# Exploring a nanobody interface with a four-helix bundle

The target is a four-helix bundle copper-binding protein from Sphingobacterium.

Target sequence: MDKQEYQHCIAACWQCITACQHCTLASTKEHDIAIKAKCIALNIECAIICTSTAQLLAINSFYAKELIKICAEICSNCAEECFKHHEEYCQSCAKACERCAIACHAILA

Starting nanobody binder, numbered sequentially along the chain: QVQLQESGGGLVQAGGSLRLSCAAAGRTSSLYARGWFRQAPGKEREFVGTMTWRTGVEYYADSVKGRFIISRDNAKNTVYLQMNSLKPEDTAVYYCAAGTRPYLSPKERAYWGQGTQVTVSS

Predicted starting complex, target first:
């Protein structure tokens, strides 16, 4: 049995995964990839945690709320880093990560 | 280091509208998000809504979604809460909040205003 709040968070997680993976790939094509190294690392980490979080929520896992705490923090860090980069794919990723962090936190409240 | 000041509270008839303001002062460059909470007598402080300051990502509690709108004025360093279609159950002290994360947590990394009373009469 799924809560509407859980469904919103699951959707936010998948949108965040998509944005992070796109941002990662696009960042590897930049002229000076070294400027993007931290952004790439955080995007990969964020996609990993969001994938696990969405799936645990989908099955109503007893452990979902513990993972959500970590997910909210990782998404917040990723958003902060992506926001620093002017490219549209980074700015879009920052917003997706912000939405995901907010949705994760809302489940914990 | 960050000061928040609410204004605009008062008495309003059910179905009416009211706009709250929250001016921020001090070292506001570290703030990621600003938003609103409320507390009715004898109840716990309740989340109302939040907005990420630079990106404008919004999130609202279900109880106010579609009726309340957060907006901002960057030049005045002020966040607003437009409250429409007000109901008696919206009666509460409304608090402005700000924090360094995309979400607002009452337990950590948050600054709070003094609160402004909103009373909705039938």
């Amino acid at each position: 049995m799924d809560k509407q709040e859980y469904q919103h968070c699951i959707a936010a997680c998948w949108q965040c995964i998509t944005a992070c993976q796109h941002c990662t790939l696009a960042s590897t094509k930049e002229h000076d990839i070294a400027i993007k190294a931290k952004c790439i690392a955080l995007n990969i980490e964020c996609a990993i945690i969001c994938t696990s979080t969405a799936q645990l929520l989908a099955i109503n896992s007893f452990y979902a709320k513990e993972l959500i705490k970590i997910c909210a923090e990782i998404c917040s860090n990723c958003a902060e880093e992506c926001f620093k980069h002017h490219e549209e794919y980074c700015q879009s990723c920052a917003k997706a990560c912000e939405r995901c962090a907010i949705a994760c936190h809302a489940i914990l409240a | 280091q960050v000061q928040l000041q609410e204004s605009g509270g008062g008495l309003v008839q059910a179905g009416g509208s009211l706009r709250l303001s929250c001016a921020a002062a001090g070292r506001t460059s570290s703030l990621y998000a600003r938003g609103w909470f409320r507390q009715a007598p004898g109840k716990e402080r309740e989340f109302v809504g939040t907005m990420t300051w630079r990106t404008g990502v919004e999130y609202y509690a279900d109880s106010v979604k579609g009726r309340f709108i957060i907006s901002r004025d960057n030049a005045k360093n002020t966040v607003y809460l437009q409250m429409n279609s007000l109901k008696p159950e919206d009666t509460a002290v409304y608090y402005c909040a700000a924090g360094t994360r995309p979400y607002l947590s009452p337990k950590e990394r948050a600054y709070w205003g003094q609160g402004t009373q909103v009373t909705v009469s039938s």

All structures and binding effects here are computed estimates, and none has been tested experimentally.

## The binder's loops around target Ile102

Would p.Tyr103Arg strengthen the binder's grip? No, the predicted grip is far weaker. In CDR3, binder Tyr103 lies against target Ala72, Ala101, Ile102 and His105, whereas the mutant cannot be placed reliably. A flexible, charged side chain probably suits this largely nonpolar patch less than a flat ring does.

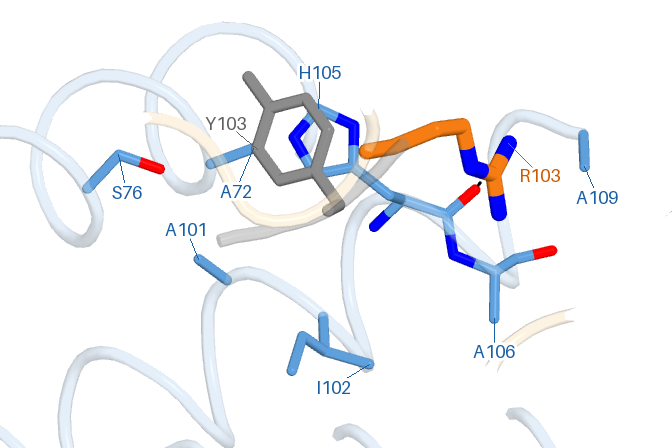
The p.Tyr103Arg site near target Ala72, Ala101, Ile102 and His105, with the old side chain gray, the new one orange and target residues blue. Throughout, dashed lines are the polar contacts of just the one model drawn; the description keeps to bonds found in a majority of the models.

If only mutants that improve binding are worth keeping, does p.Pro102Arg qualify? It doesn't; predicted binding falls sharply. Binder Pro102, also in CDR3, nestles against target Ser76, Glu98 and Ile102. With arginine, no dependable arrangement emerges, perhaps because proline both fits the space and restrains the backbone.

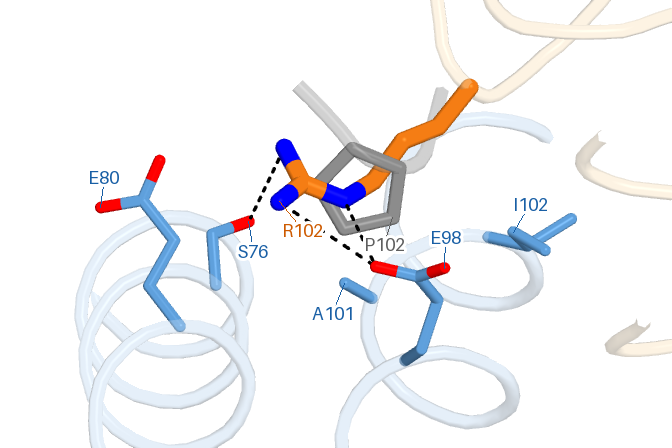
The p.Pro102Arg site with target Ser76, Glu98 and Ile102.

After p.Tyr59Val, how well does the nanobody bind? Less well than before, the prediction says. In CDR2, binder Tyr59 spans target Ile102 and Ala106, but the shorter valine reaches only Ile102. Binder Thr50 picks up Ile102, while binder Pro102 loses it and binder Arg109 loses its salt bridge to target Glu73. The ring's reach seems to help seat the neighboring loop too.

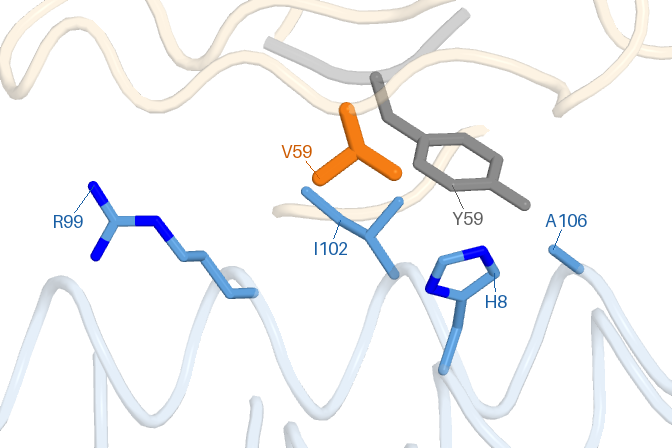
The p.Tyr59Val site with target Ile102 and Ala106.

## CDR contacts from target Glu98 to His105

Is p.Thr55Lys + p.Tyr103His + p.Ser105Asn positive, negative or null for affinity? Strongly negative, by prediction. Binder Thr55 in CDR2 ordinarily touches target Phe83 and Lys95 and hydrogen-bonds to Glu98, while binder Ser105 in CDR3 only grazes target His105. The mutant's position is uncertain. Losing Tyr103 may be enough to explain this, but the mutations' effects cannot be separated.

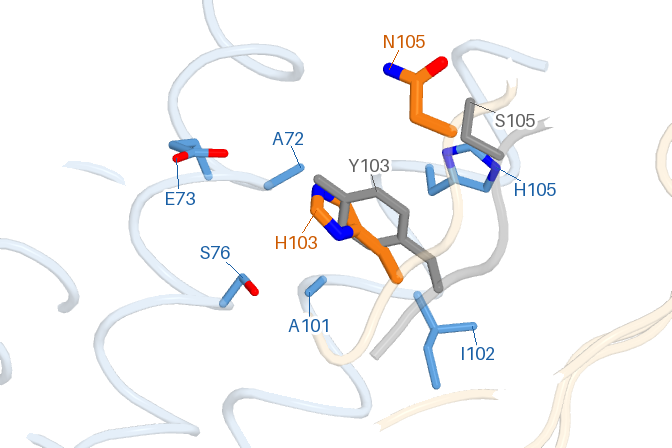
The p.Tyr103His + p.Ser105Asn sites with target Ala72, Ile102 and His105.

Does p.Tyr32Phe + p.Pro102Ser + p.Ser105Ala hurt or help? It hurts predicted binding badly, leaving no trustworthy model of the complex. Binder Tyr32 in CDR1 rests against target Glu80 and Glu98 and hydrogen-bonds to the latter, and phenylalanine lacks its hydroxyl. Serine at binder position 102 also frees the backbone, while alanine at 105 trims a marginal contact. No single mutation can be blamed.

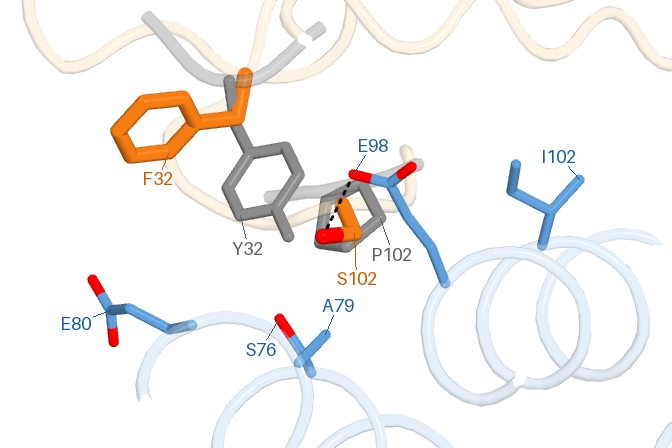
The p.Pro102Ser + p.Tyr32Phe sites with target Ser76, Glu80 and Glu98.

Where does p.Tyr103Asp land relative to the best design so far, still the starting nanobody? Far below it in predicted binding. The ring's contacts give way to an unresolved binding position. Since both positive and negative replacements fare poorly, the loss of the tyrosine probably matters more than the sign of the charge.

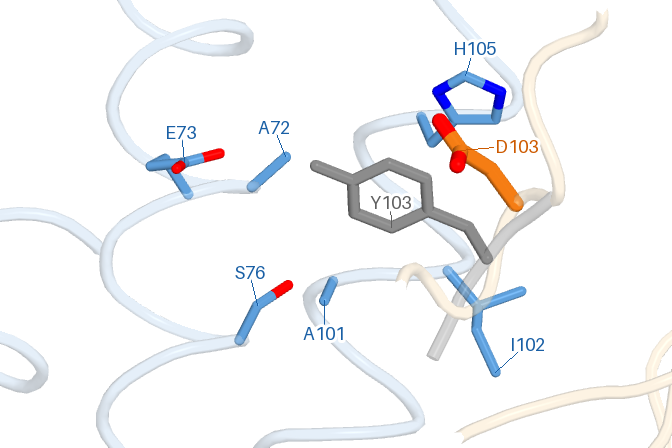
The p.Tyr103Asp mutant overlaid on the earlier design's pose, with target Ala72, Glu73, Ile102 and His105.

Would p.Tyr32Asn + p.Tyr103Trp + p.Leu104Lys tighten the hold? No, it is predicted to loosen greatly. Binder Asn32 keeps the hydrogen bond to target Glu98, and Lys104 in CDR3 reaches target Ala106 and Ala109, where leucine only brushed His105. However, binder Trp103 finds no stable contact, and binder Pro102 leaves target Ser76 and Glu98. New CDR2 contacts, including a salt bridge from binder Arg54 to target Glu98, apparently cannot compensate.

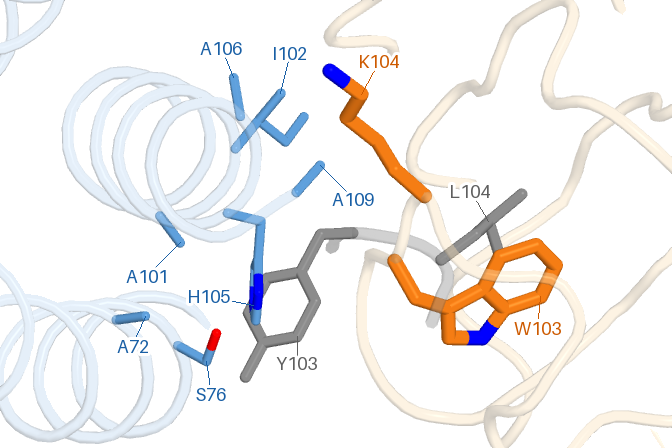
The p.Tyr103Trp + p.Leu104Lys sites with target Ile102, His105, Ala106 and Ala109.

## CDR2 and CDR3 from target Phe83 to Ala106

If a mutant must improve binding to be kept, does p.Arg54Asn qualify? It does; predicted binding rises, and this becomes the best design so far. Binder position 54 in CDR2 touches target Phe83 both before and after, so the contacts do not explain the gain. A short, neutral side chain may simply cost less to immobilize there. The following mutants carry Asn54 unless it is changed again.

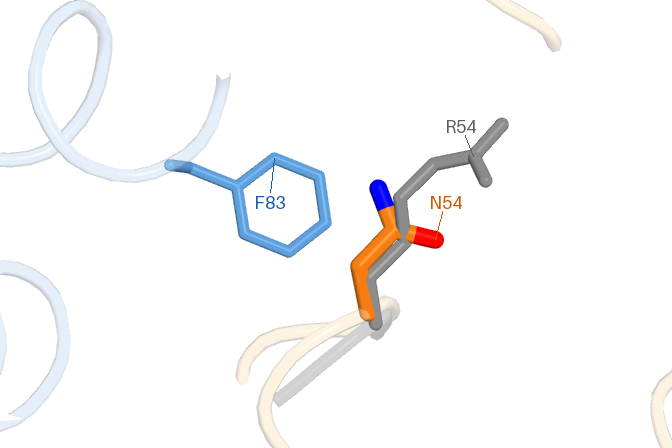
The p.Arg54Asn site with target Phe83.

How well does the nanobody bind after p.Pro102Trp? Probably much less well than before. Proline's fit against target Ser76, Glu98 and Ile102 is replaced by no credible placement. Tryptophan offers ample nonpolar surface, but it is bulky and lacks proline's backbone constraint.

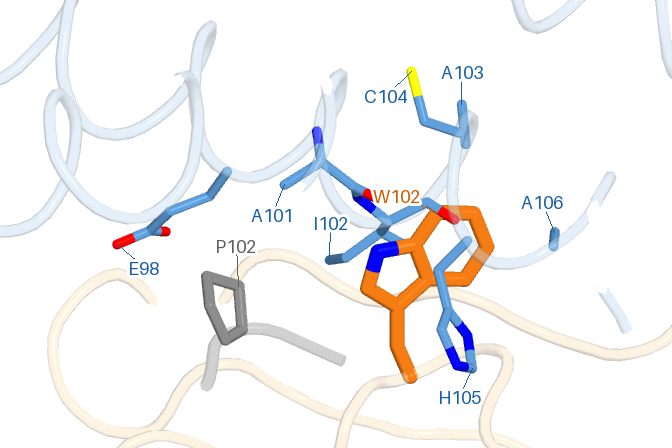
The p.Pro102Trp mutant overlaid on the earlier design's pose, with target Glu98, Ala101 and Ile102.

Should p.Asn54Met + p.Val57His + p.Pro102His be rated positive, negative or null for affinity? Most likely very negative. Binder Val57 in CDR2 lies along target Lys95, Glu98 and Arg99, and histidine is larger and more polar. The mutant cannot be positioned with confidence. Removing proline is a plausible cause, so this says little about Met54 or His57 individually.

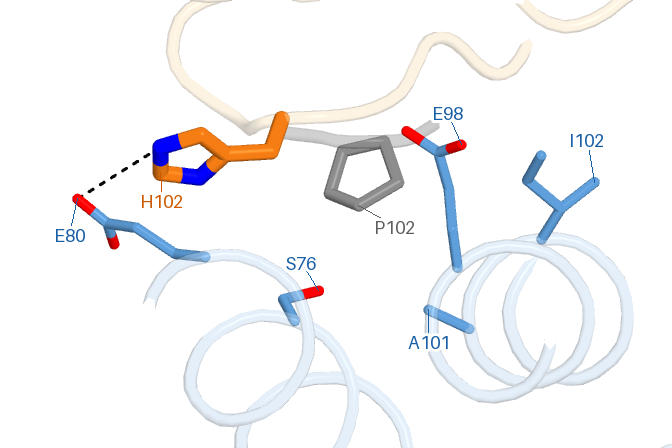
The p.Pro102His site with target Ser76, Glu98 and Ile102.

Does p.Pro102Leu help or hurt? It hurts predicted binding severely. Leucine keeps the nonpolar character facing target Ile102, yet no reliable complex results. With charged, aromatic and aliphatic replacements all faring poorly, proline's compact shape and rigidity look like the important features.

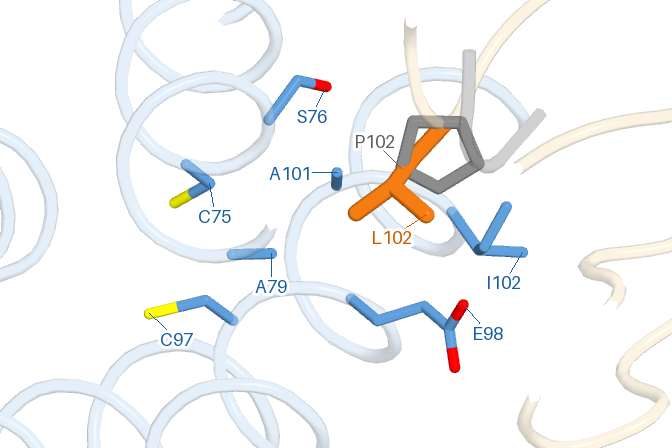
The p.Pro102Leu site with target Ser76, Glu98 and Ile102.

Where does p.Tyr59Arg stand against the best design so far? Well below it, by a wide predicted margin. Binder Tyr59 covers target Ile102 and Ala106, while the arginine mutant has no convincing placement. Arginine has the length that valine lacks, but probably makes a poor cover for these nonpolar residues.

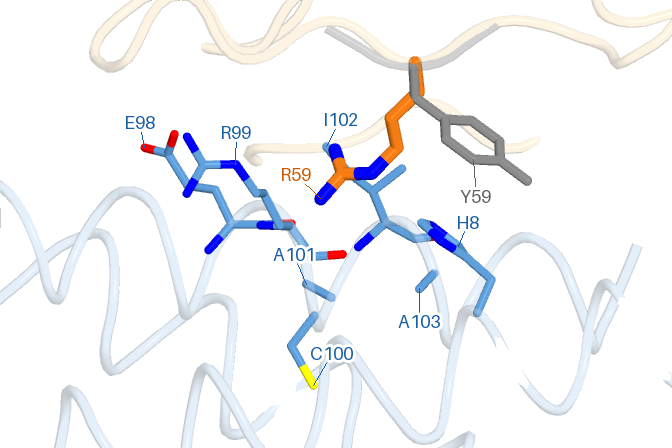
The p.Tyr59Arg mutant overlaid on the earlier design's pose, with target Arg99 and Ile102.

## The target's C-terminal end and acidic patch

Would p.Tyr32Lys + p.Leu104Val + p.Arg109Tyr strengthen the grip? Yes, predicted binding improves, and all three mutations join Asn54 in the best design so far. Binder Val104 settles against target His105, Ala106 and Ala109, a surface leucine hardly reached. Binder Lys32 only skims target Glu80, giving up tyrosine's contacts with Glu98. Binder position 109 in CDR3 has no lasting target contact either just before or after this change.

Elsewhere, binder Arg101 gains a salt bridge to target Glu80 but loses a hydrogen bond to the Glu73 backbone. Binder Thr50 and Thr55 gain target Ile102 and Ala94, respectively, while Thr52 and Thr55 stop hydrogen-bonding to Glu98. Closer packing and the new salt bridge may outweigh the losses, though no mutation can take sole credit.

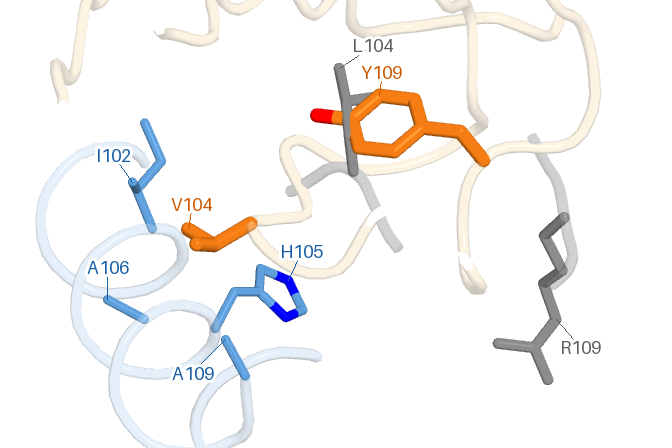
The p.Leu104Val + p.Arg109Tyr sites, with the old binder overlaid on the new pose, near target His105, Ala106 and Ala109.

Does p.Tyr103Lys earn a place among mutants that improve binding? It doesn't; predicted binding drops steeply. Binder Tyr103 now contacts only target His105, and lysine keeps that contact. Binder Thr50 loses target Ile102, however, and Thr55 loses Ala94 and Glu98, even as hydrogen bonds form elsewhere. The tyrosine may help orient the whole binder, beyond what it touches directly.

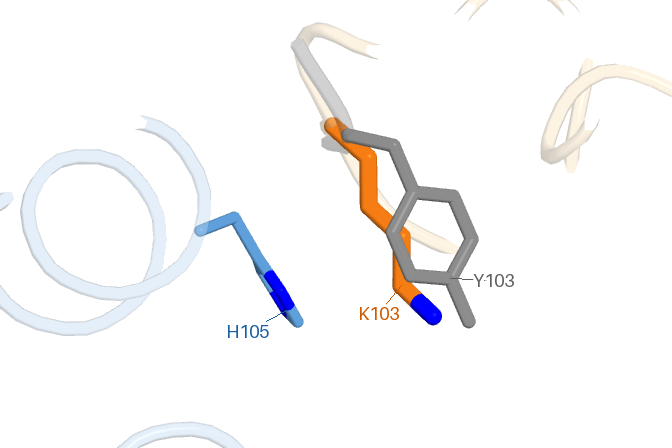
The p.Tyr103Lys site with target His105.

After p.Tyr59Phe, how well does the nanobody bind? Probably about as well as before, so Tyr59 stays. Phenylalanine covers the same target residues, Ile102 and Ala106. Together with the valine and arginine mutants, this suggests that the ring matters and the hydroxyl is dispensable.

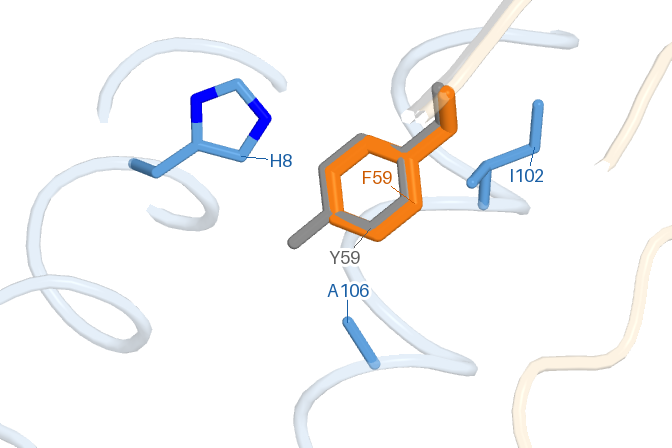
The p.Tyr59Phe site with target Ile102 and Ala106.

Is p.Thr52Ser + p.Arg101Lys + p.Tyr103Ser positive, negative or null for affinity? Heavily negative, as computed. Binder Arg101 in CDR3 forms salt bridges to target Glu73 and Glu80, hydrogen-bonds to Asn77 and touches Ser76; lysine retains only Ser76. Binder Ser103 scarcely reaches target His105, and Ser52 in CDR2 trades packing against target Glu98 for a hydrogen bond. Arginine's broad, forked tip probably suits this acidic patch better, but the simultaneous loss of tyrosine clouds that inference.

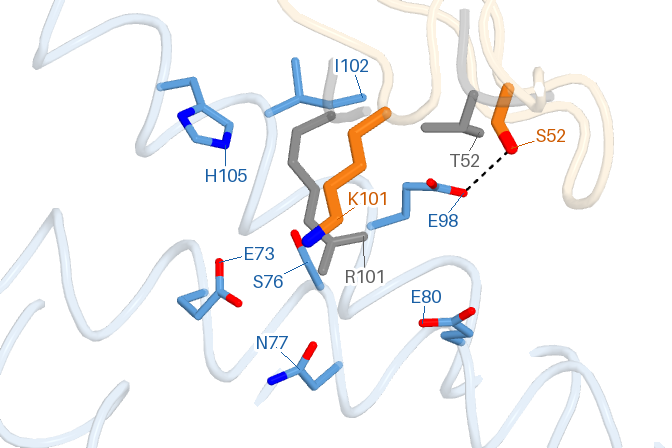
The p.Arg101Lys + p.Thr52Ser sites with target Glu73, Asn77, Glu80 and Glu98.

## The interface as a whole

The best design overall carries p.Tyr32Lys + p.Arg54Asn + p.Leu104Val + p.Arg109Tyr. It is predicted to bind far better than the starting nanobody, with a confidently modeled interface.

Final sequence: QVQLQESGGGLVQAGGSLRLSCAAAGRTSSLKARGWFRQAPGKEREFVGTMTWNTGVEYYADSVKGRFIISRDNAKNTVYLQMNSLKPEDTAVYYCAAGTRPYVSPKEYAYWGQGTQVTVSS

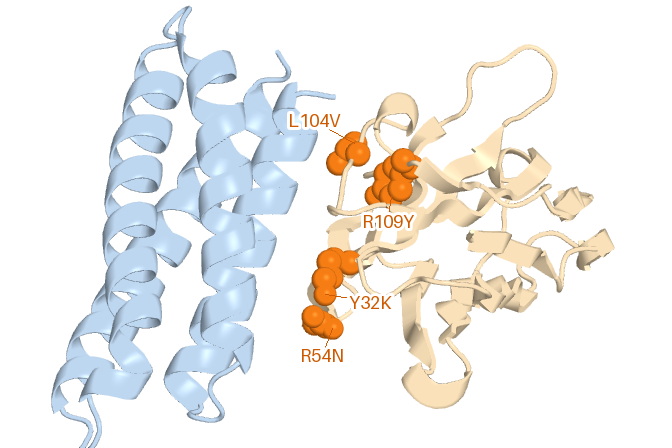
The complete final complex, with the target pale blue, the binder pale orange and side chains that differ from the start as orange spheres.

The predictions favor close, mostly nonpolar coverage of target Ile102, His105, Ala106 and Ala109. On the binder, that means proline at 102, tyrosine at 103 and an aromatic ring, tyrosine or phenylalanine, at 59. Valine at 104 fits the same surface, although it is tested only alongside other mutations.

Around this core, the models favor asparagine over arginine at binder position 54, beside target Phe83. They retain compact binder Thr52, Thr55 and Val57 around target Glu98, and binder Arg101 linking target Glu73, Asn77 and Glu80, though none of these is tested alone.

The predictions argue against replacing binder Pro102 or Tyr103, and against shrinking or charging position 59. They also caution against chasing hydrogen bonds to target Glu98 at the expense of fit, since a design can give up such bonds and still be predicted to bind better.